The starting design is a nanobody that sits across the loops and neighbouring helices of a helix-turn-helix domain-containing protein from Burkholderiaceae, using all three CDRs and part of its framework. Nothing here is measured in a laboratory: the structures are computer predictions, and each effect is judged from the modelled interface.

Target sequence: MTDFGKFTRNRRKTLKLTQTELARRLGVDDAYISAIERGVRTPSDVVFIEQLGRALALDATGQSELEAVAESSKRLLRLSHPLPLYKYQVIAALVRDSSLTESDMETIAKVHAAIVQIRNATAGAVGIESGETM

Starting nanobody: QVQLVESGGGVVQPGRSLRLSCAASGFFSSVYRMGWYRQAPGKQRELVASIRTSDGSTNYADSVKGRFTISRDNSKNTMYLQMNSLKPEDTAVYYCAKLVLYPDGRDEMYWGQGTQVTVSS

Predicted structure:
């Protein structure tokens, strides 16, 4: 069960709606609502998520929370423009490696954080040199 | 990769009819539902009508029941929206959409570019 599925189920139950009635409001069937709530399906479409918020009678705060849990429950990264090849190759290699563990990914995240820290420290010093603004 | 292309929009007087078409040019093996949505100026995009691929069951927004009919022609990979008794409140950009269910549990909605329908006296 995902955070998105839990949020949807909990809100539906608070409103005392059946899965069938929520499905009717959204133009889908109750099997699809059940799949979402169980985390088997994860909708990614912005318009669908807006419609779900209306069907769940969410106010602006509730809608923002729904959008946040929808984003955090995604496993799909959409790019606004093509990646440089050097980035693409690294990302593709990590995606294809089915043996990576959660611990391995934590290690990779720490390396990235260290790179950012070094870059920020270097950028703070570079304002004096004749090189380009960073 | 699927491309969805709407056609049939235009400017009409109230009480007239239009028929929108949505052609798909890609291969889909997992289309769960197809539908028409609309977005009026200053409003959020809303469902107008949908049709389930498996059994052809339909769902309509209350505001269009009895006036609009969704249908499809699988041999042409085409979906239609027959819009009768058009009202000024039906003025919007109309989008076709397909909801695809992937085996990994991620769902994708594919949108067309939209076609303008204007109902003006």
């Amino acid at each position: 069960m995902t955070d998105f599925g839990k949020f949807t189920r909990n809100r539906r139950k608070t409103l005392k709606l059946t899965q069938t009635e929520l499905a009717r409001r959204l133009g889908v069937d109750d099997a699809y609502i059940s799949a979402i709530e169980r985390g088997v399906r994860t909708p990614s479409d912005v318009v669908f998520i807006e419609q779900l918020g209306r069907a769940l009678a969410l106010d602006a705060t509730g809608q923002s929370e729904l959008e946040a849990v929808a984003e955090s429950s995604k496993r799909l990264l959409r790019l606004s423009h093509p990646l440089p090849l050097y980035k693409y190759q690294v990302i593709a290699a990590l995606v294809r490696d089915s043996s990576l563990t959660e611990s391995d990914m934590e290690t990779i995240a720490k390396v990235h954080a260290a790179i950012v820290q070094i870059r920020n420290a270097t950028a703070g010093a570079v304002g004096i040199e004749s090189g380009e603004t960073m | 990769q699927v491309q969805l292309v709407e056609s049939g929009g235009g400017v009409v007087q109230p009480g007239r009819s239009l028929r929108l078409s949505c052609a798909a040019s890609g291969f889909f093996s997992s289309v769960y539902r197809m539908g028409w949505y609309r977005q009026a100026p200053g409003k959020q995009r809303e469902l107008v009508a949908s049709i389930r691929t498996s059994d052809g069951s339909t769902n309509y927004a209350d505001s269009v029941k009895g006036r609009f009919t969704i249908s499809r022609d699988n041999s042409k990979n085409t979906m239609y929206l027959q819009m009768n008794s058009l009202k000024p409140e039906d003025t919007a950009v109309y989008y076709c959409a397909k909801l695809v269910l992937y085996p990994d549990g991620r769902d994708e909605m594919y949108w067309g570019q939209g076609t303008q329908v204007t109902v003006s006296s």

Residues are numbered sequentially along each chain, not by an antibody scheme. CDR1 and CDR2 gather around the target loop from G27 to D29. CDR3 covers target Y32 and the stretch from R41 to D45, while the framework reaches target D45, V47, Q51 and R54. Every substitution is in the nanobody.

Round 1 pairs G105S and E108K in CDR3. The glycine only grazes target V40, R41 and T42, and the glutamate grazes target S44. Predicted affinity decreases, so the starting design stays. The variant has no reliable placement, and such light original contacts do not explain the loss.

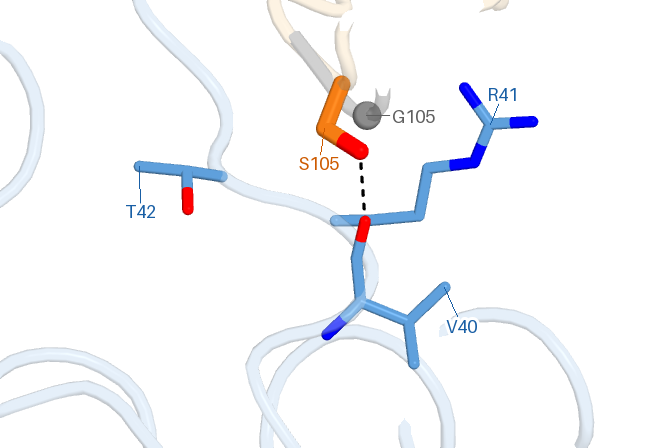
G105S beside target V40, R41 and T42, with the old side chain gray, the new one orange and the target's residues blue. Here and below, any dashes link polar atoms that lie close in one sampled model; some don't hold up in repeat predictions, and the text doesn't count them.

Round 2 combines L101E, G105W and D107W. Binder L101 and D107 both lie against target Y32 and R41, with D107 hydrogen-bonding to the tyrosine and forming a salt bridge with the arginine. G105 makes little contact. The set is predicted to be damaging and is dropped. No trustworthy pose emerges, but bulky rings and a charge in place of leucine may disrupt the fit around target Y32.

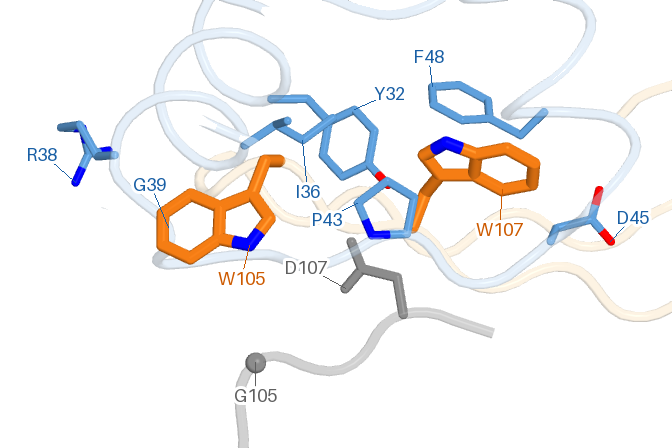
D107W and G105W laid onto the earlier design's pose, near target Y32, R38, P43 and D45.

Round 3 tries R33Y in CDR1 and R106G in CDR3. Binder R33 rests on target G27 and V28 and hydrogen-bonds to the G27 backbone, whereas R106 has no steady partner. The pair is predicted to boost binding and becomes the best design so far. Y33 lies against target V28 and D29 and hydrogen-bonds to D29, and the G106 backbone bonds to target R41. Binder Y102 and D104 also reach target R78. Tyrosine's flat ring and hydroxyl plausibly suit a loop presenting both valine and aspartate, though either substitution could be responsible.

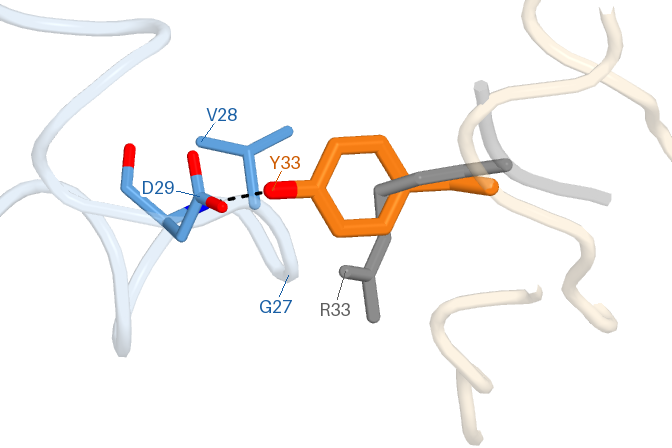
R33Y beside target G27, V28 and D29.

Round 4 adds S50K and Y102I to that design. Binder S50, in CDR2, hydrogen-bonds to the backbone of target G27. Y102, in CDR3, leans on target R78 and bonds through its backbone to target R41. Predicted affinity decreases sharply, and neither change is kept. Without a dependable pose, one guess is that lysine is too long for the space serine occupies.

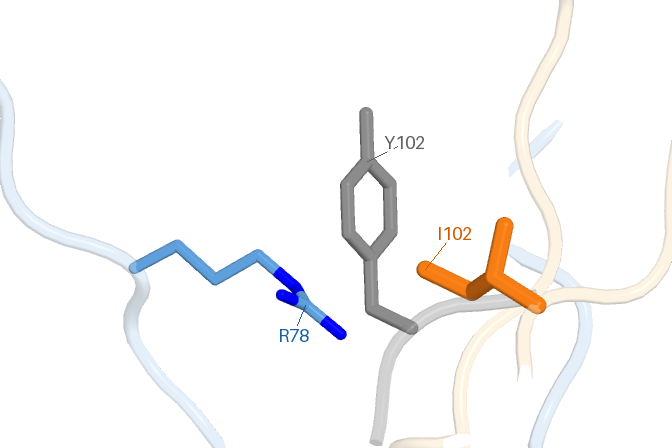
Y102I beside target R78.

Round 5 brings Y32F, D104L and D107S. Binder Y32, in CDR1, touches target Y32 and hydrogen-bonds to target D29. D104 forms a salt bridge with target R78, and D107 bonds to target Y32. The trio is predicted to be severely damaging and is discarded. Its placement is uncertain, but each substitution removes a group that made a polar contact, and those losses may add up.

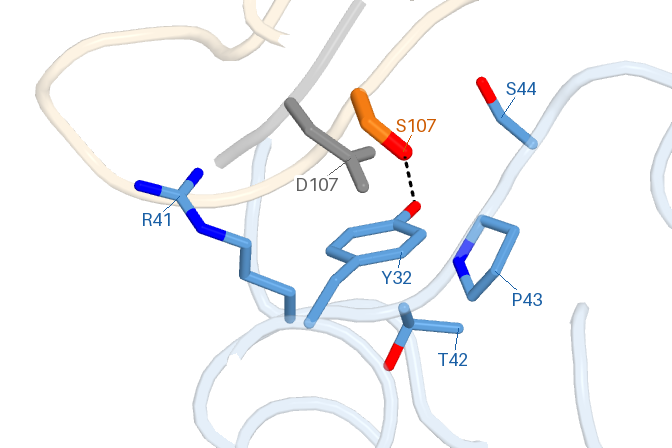
D107S beside target Y32 and R41 to S44.

Round 6 makes G105R and M109Y in CDR3. The G105 backbone now bonds to target R41, and M109 nestles against target D45 and F48. The substitutions are predicted to diminish binding and are left behind. The new contacts cannot be read with confidence. A rigid ring may fit less easily than flexible methionine, or the loop may need glycine's freedom.

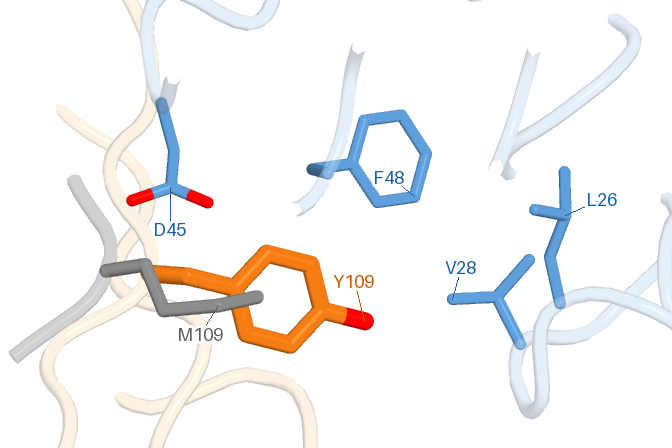
M109Y among target L26, V28, D45 and F48.

Round 7 places two aromatics side by side with G106W and D107Y. The G106 backbone bonds to target R41, while D107 touches and bonds to target Y32. Predicted affinity decreases steeply, leaving the best design so far unchanged. No convincing arrangement is found, perhaps because a large ring cannot reproduce the compact aspartate's hydrogen bond.

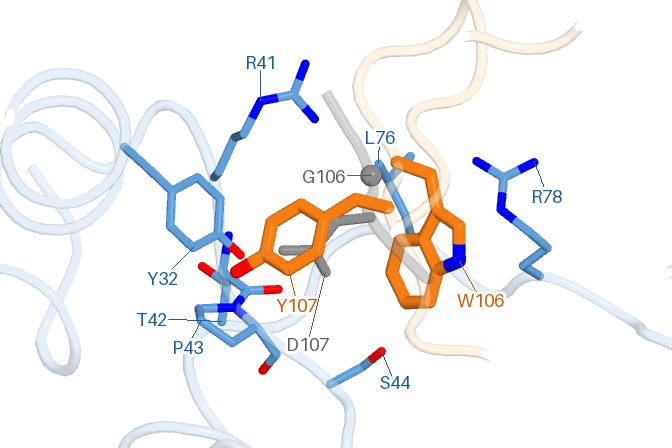
D107Y and G106W laid onto the earlier design's pose, near target Y32, R41, L76 and R78.

Round 8 tests Y33R with Y102G. Binder Y33 contacts target V28 and D29, and Y102 contacts target R41 and R78. This pair is predicted to diminish binding greatly and is not retained. The pose is unresolved. Undoing the tyrosine's contact with target D29 may contribute, as may a looser CDR3.

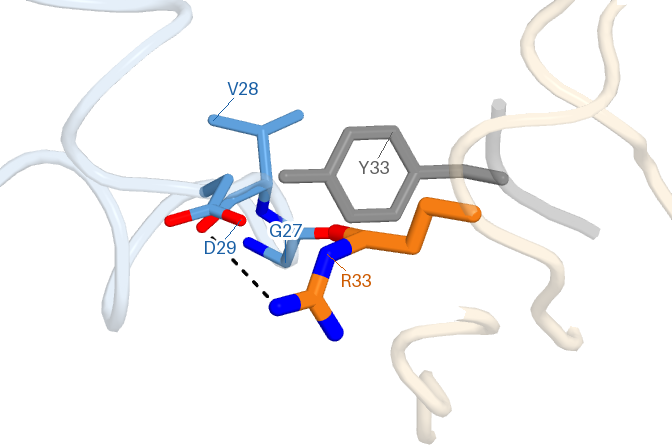
Y33R beside target G27, V28 and D29.

Round 9 joins L101E and D107M. Binder L101 lies on target Y32 and R41, and D107 hydrogen-bonds to the same tyrosine. The combination is predicted to be highly damaging and is set aside. There is no reliable pose to inspect, but the substitutions swap a greasy position and an acidic one, suggesting that this patch is sensitive to where each kind of side chain sits.

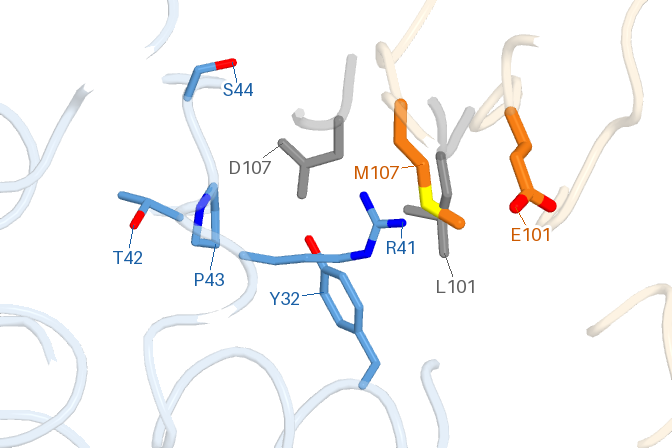
D107M and L101E laid onto the earlier design's pose, near target Y32 and R41 to S44.

Round 10 applies Y33R, L101G and Y102A. Binder Y33 meets target V28 and D29, L101 meets target Y32 and R41, and Y102 meets target R41 and R78. Predicted affinity decreases by a wide margin, so none is carried forward. The variant cannot be placed with confidence, possibly because it gives up packing in CDR1 and CDR3 at once.

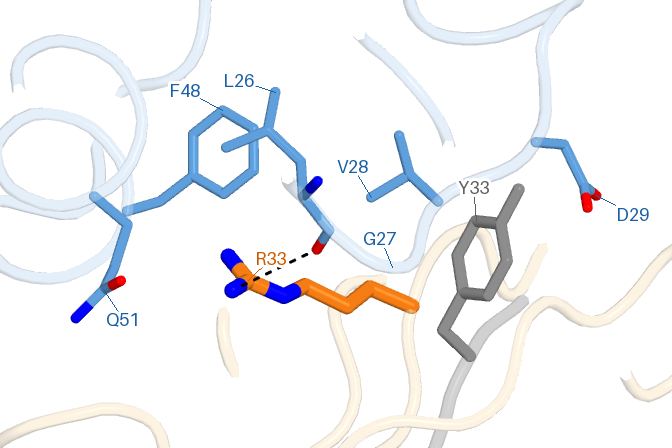
Y33R near target L26 to D29, F48 and Q51.

Round 11 introduces Y33I and D104E. The tyrosine rests on target V28 and D29 and bonds to the latter, and the aspartate pairs with target R78. These substitutions are predicted to diminish binding, and the round 3 design stands. E104 preserves the salt bridge, while I33 touches only target V28. Isoleucine has no hydroxyl to offer target D29, which makes it the likelier cause, although it is not tested alone.

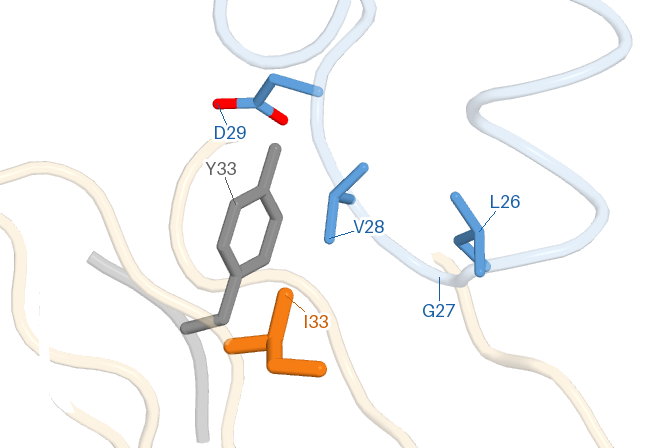
Y33I beside target L26, G27, V28 and D29.

Round 12 couples Y102A with G106R. Both old residues bond through their backbones to target R41, and Y102 also leans on target R78. The pair is predicted to be advantageous and gives the new best design so far. A102 keeps its backbone bond, and R106 reaches target K74 and hydrogen-bonds to its backbone. Binder G105 gains a backbone-to-backbone bond with target T42 and binder D62 a salt bridge with target R24, while D104 loses its bridge to target R78. Position 102 apparently needs no ring here. Since arginine at 106 restores the starting residue, the result also hints that Y33 mattered in round 3.

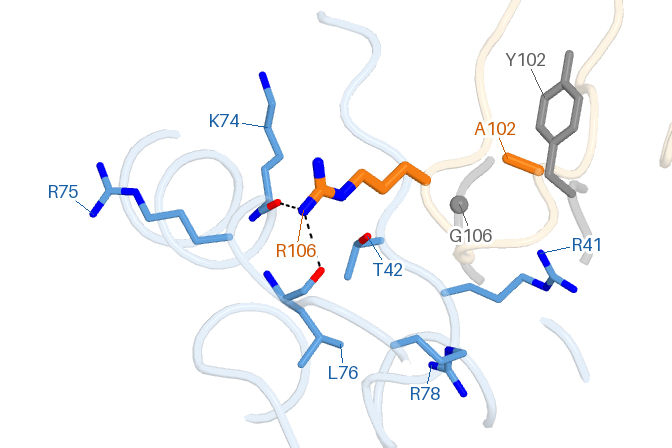
G106R and Y102A near target R41, T42, K74, L76 and R78.

Round 13 tries Y33M and R106Y. In the current design, Y33 lies on target G27 and V28, and R106 holds target K74. The change is predicted to be tolerated, with no clear gain, and is not adopted. M33 only brushes target L26 and G27, while Y106 spreads across target T42, K74 and L76. Added packing at one site may offset what is lost at the other.

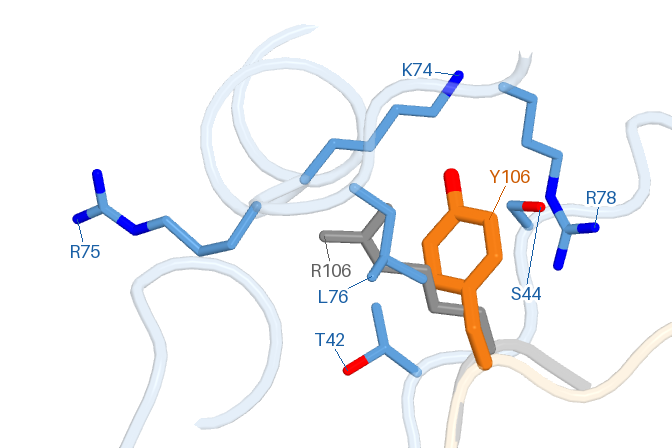
R106Y beside target T42, K74, R75 and L76.

Round 14 makes R52Y and M109E. Binder R52, in CDR2, forms a salt bridge with target D29, and M109 sits against target D45 and F48. Together they are predicted to diminish binding severely, and both are dropped. No credible pose results. The likely trouble is electrostatic, since one target aspartate loses a positive partner while the other is offered a repelling negative charge.

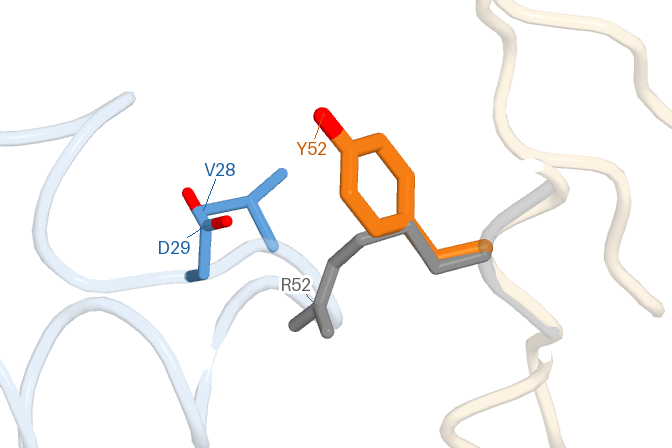
R52Y laid onto the earlier design's pose, beside target V28 and D29.

Round 15 tests G105Y and R106W, where the glycine bonds to the backbone of target T42 and the arginine to that of target K74. Predicted affinity decreases, so the round 12 design remains. Y105 keeps the backbone bond and adds contact with target V40 and R41, and W106 covers target T42, K74 and L76. However, binder Y32 and R52 lose some contact around target V28 and D29, even as Y33 gains some. The added bulk may shift how the whole nanobody sits.

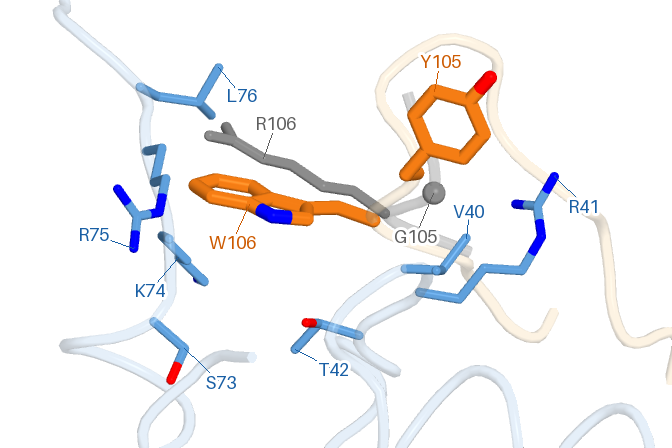
R106W and G105Y near target V40, R41, T42, K74 and L76.

Round 16 combines L101G and M109L. Binder L101 rests on target R41, and M109 on target D45 and F48. The pair is predicted to be strongly damaging and is rejected. L109 retains both partners, but G101 scarcely reaches target R41, and binder Y32 loses its hydrogen bonds to target D29. Removing the side chain at 101 is the more plausible cause, in keeping with the other variants that replace this leucine.

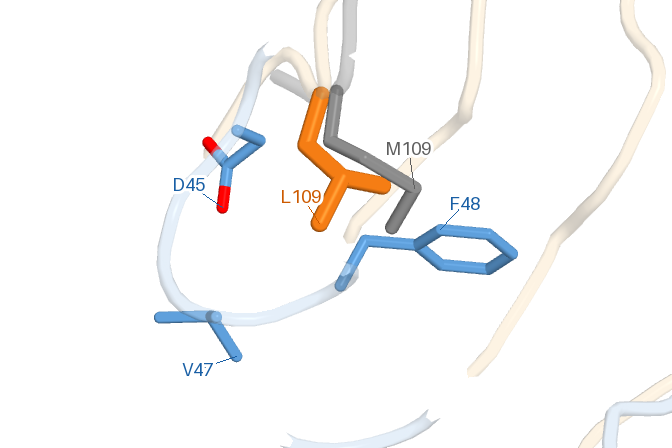
M109L beside target D45, V47 and F48.

Round 17 changes all three CDRs with Y32K, N59D and R106Q. Binder Y32 touches target V28 and Y32 and bonds to target D29. N59 touches target G27 and bonds to the backbone of target R24, and R106 holds target K74. Predicted affinity increases, and all three are kept. D59 forms a salt bridge with target R24, Q106 settles against target L76, and K32 hardly meets target D29. Binder Y33 regains its bond to target D29 and reaches target Y32, while S50 loses its hydrogen bond and R52 its salt bridge. An acid facing target R24 is an appealing explanation, but the three effects cannot be separated.

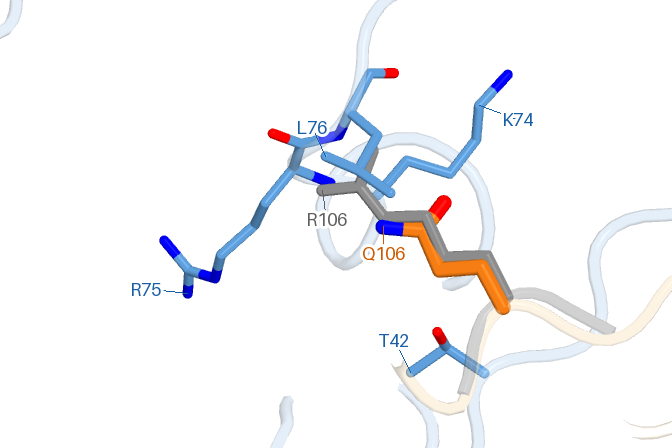
R106Q beside target T42, K74, R75 and L76.

The round 17 design is the best overall, with a confidently modelled interface and predicted binding far better than at the start. It carries Y32K, R33Y, N59D, Y102A and R106Q.

Final nanobody: QVQLVESGGGVVQPGRSLRLSCAASGFFSSVKYMGWYRQAPGKQRELVASIRTSDGSTDYADSVKGRFTISRDNSKNTMYLQMNSLKPEDTAVYYCAKLVLAPDGQDEMYWGQGTQVTVSS

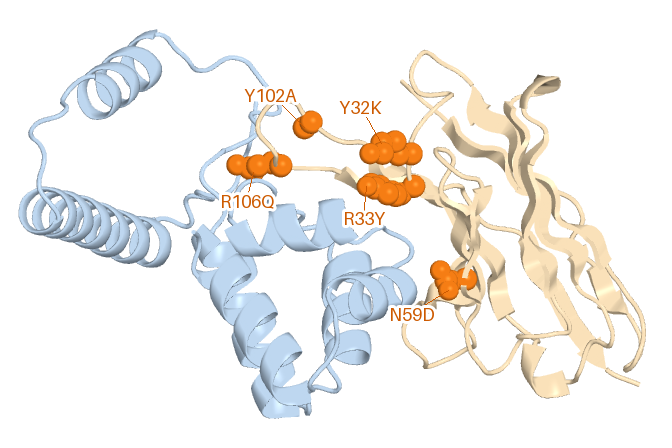
The whole final complex, with the target pale blue, the binder pale orange and the side chains that differ from the start as orange spheres.

Because the substitutions come in groups, the preferences at individual positions are inferences. The predictions favor a CDR3 that surrounds target Y32 and R41 with leucine at 101 and a compact acid at 107, supported by binder L99. Every variant replacing L101 or D107 fares worse. Binder positions 102 and 105 bond to target R41 and T42 through their backbones, so alanine and glycine suffice. Methionine at 109 suits the surface near target D45 and F48, whereas position 106 accepts varied side chains.

Elsewhere, the predictions favor tyrosine at binder position 33 against target V28 and D29, aspartate at 59 opposite target R24, and keeping serine at 50 and arginine at 52. The unchanged framework residues Y37, Q44, R45, L47 and W111 complete the interface along target D45 to R54. The predictions argue against bulky residues at 105 or 107, acids at 101 or 109, glycine at 101, and stripping several polar contacts without supplying new ones.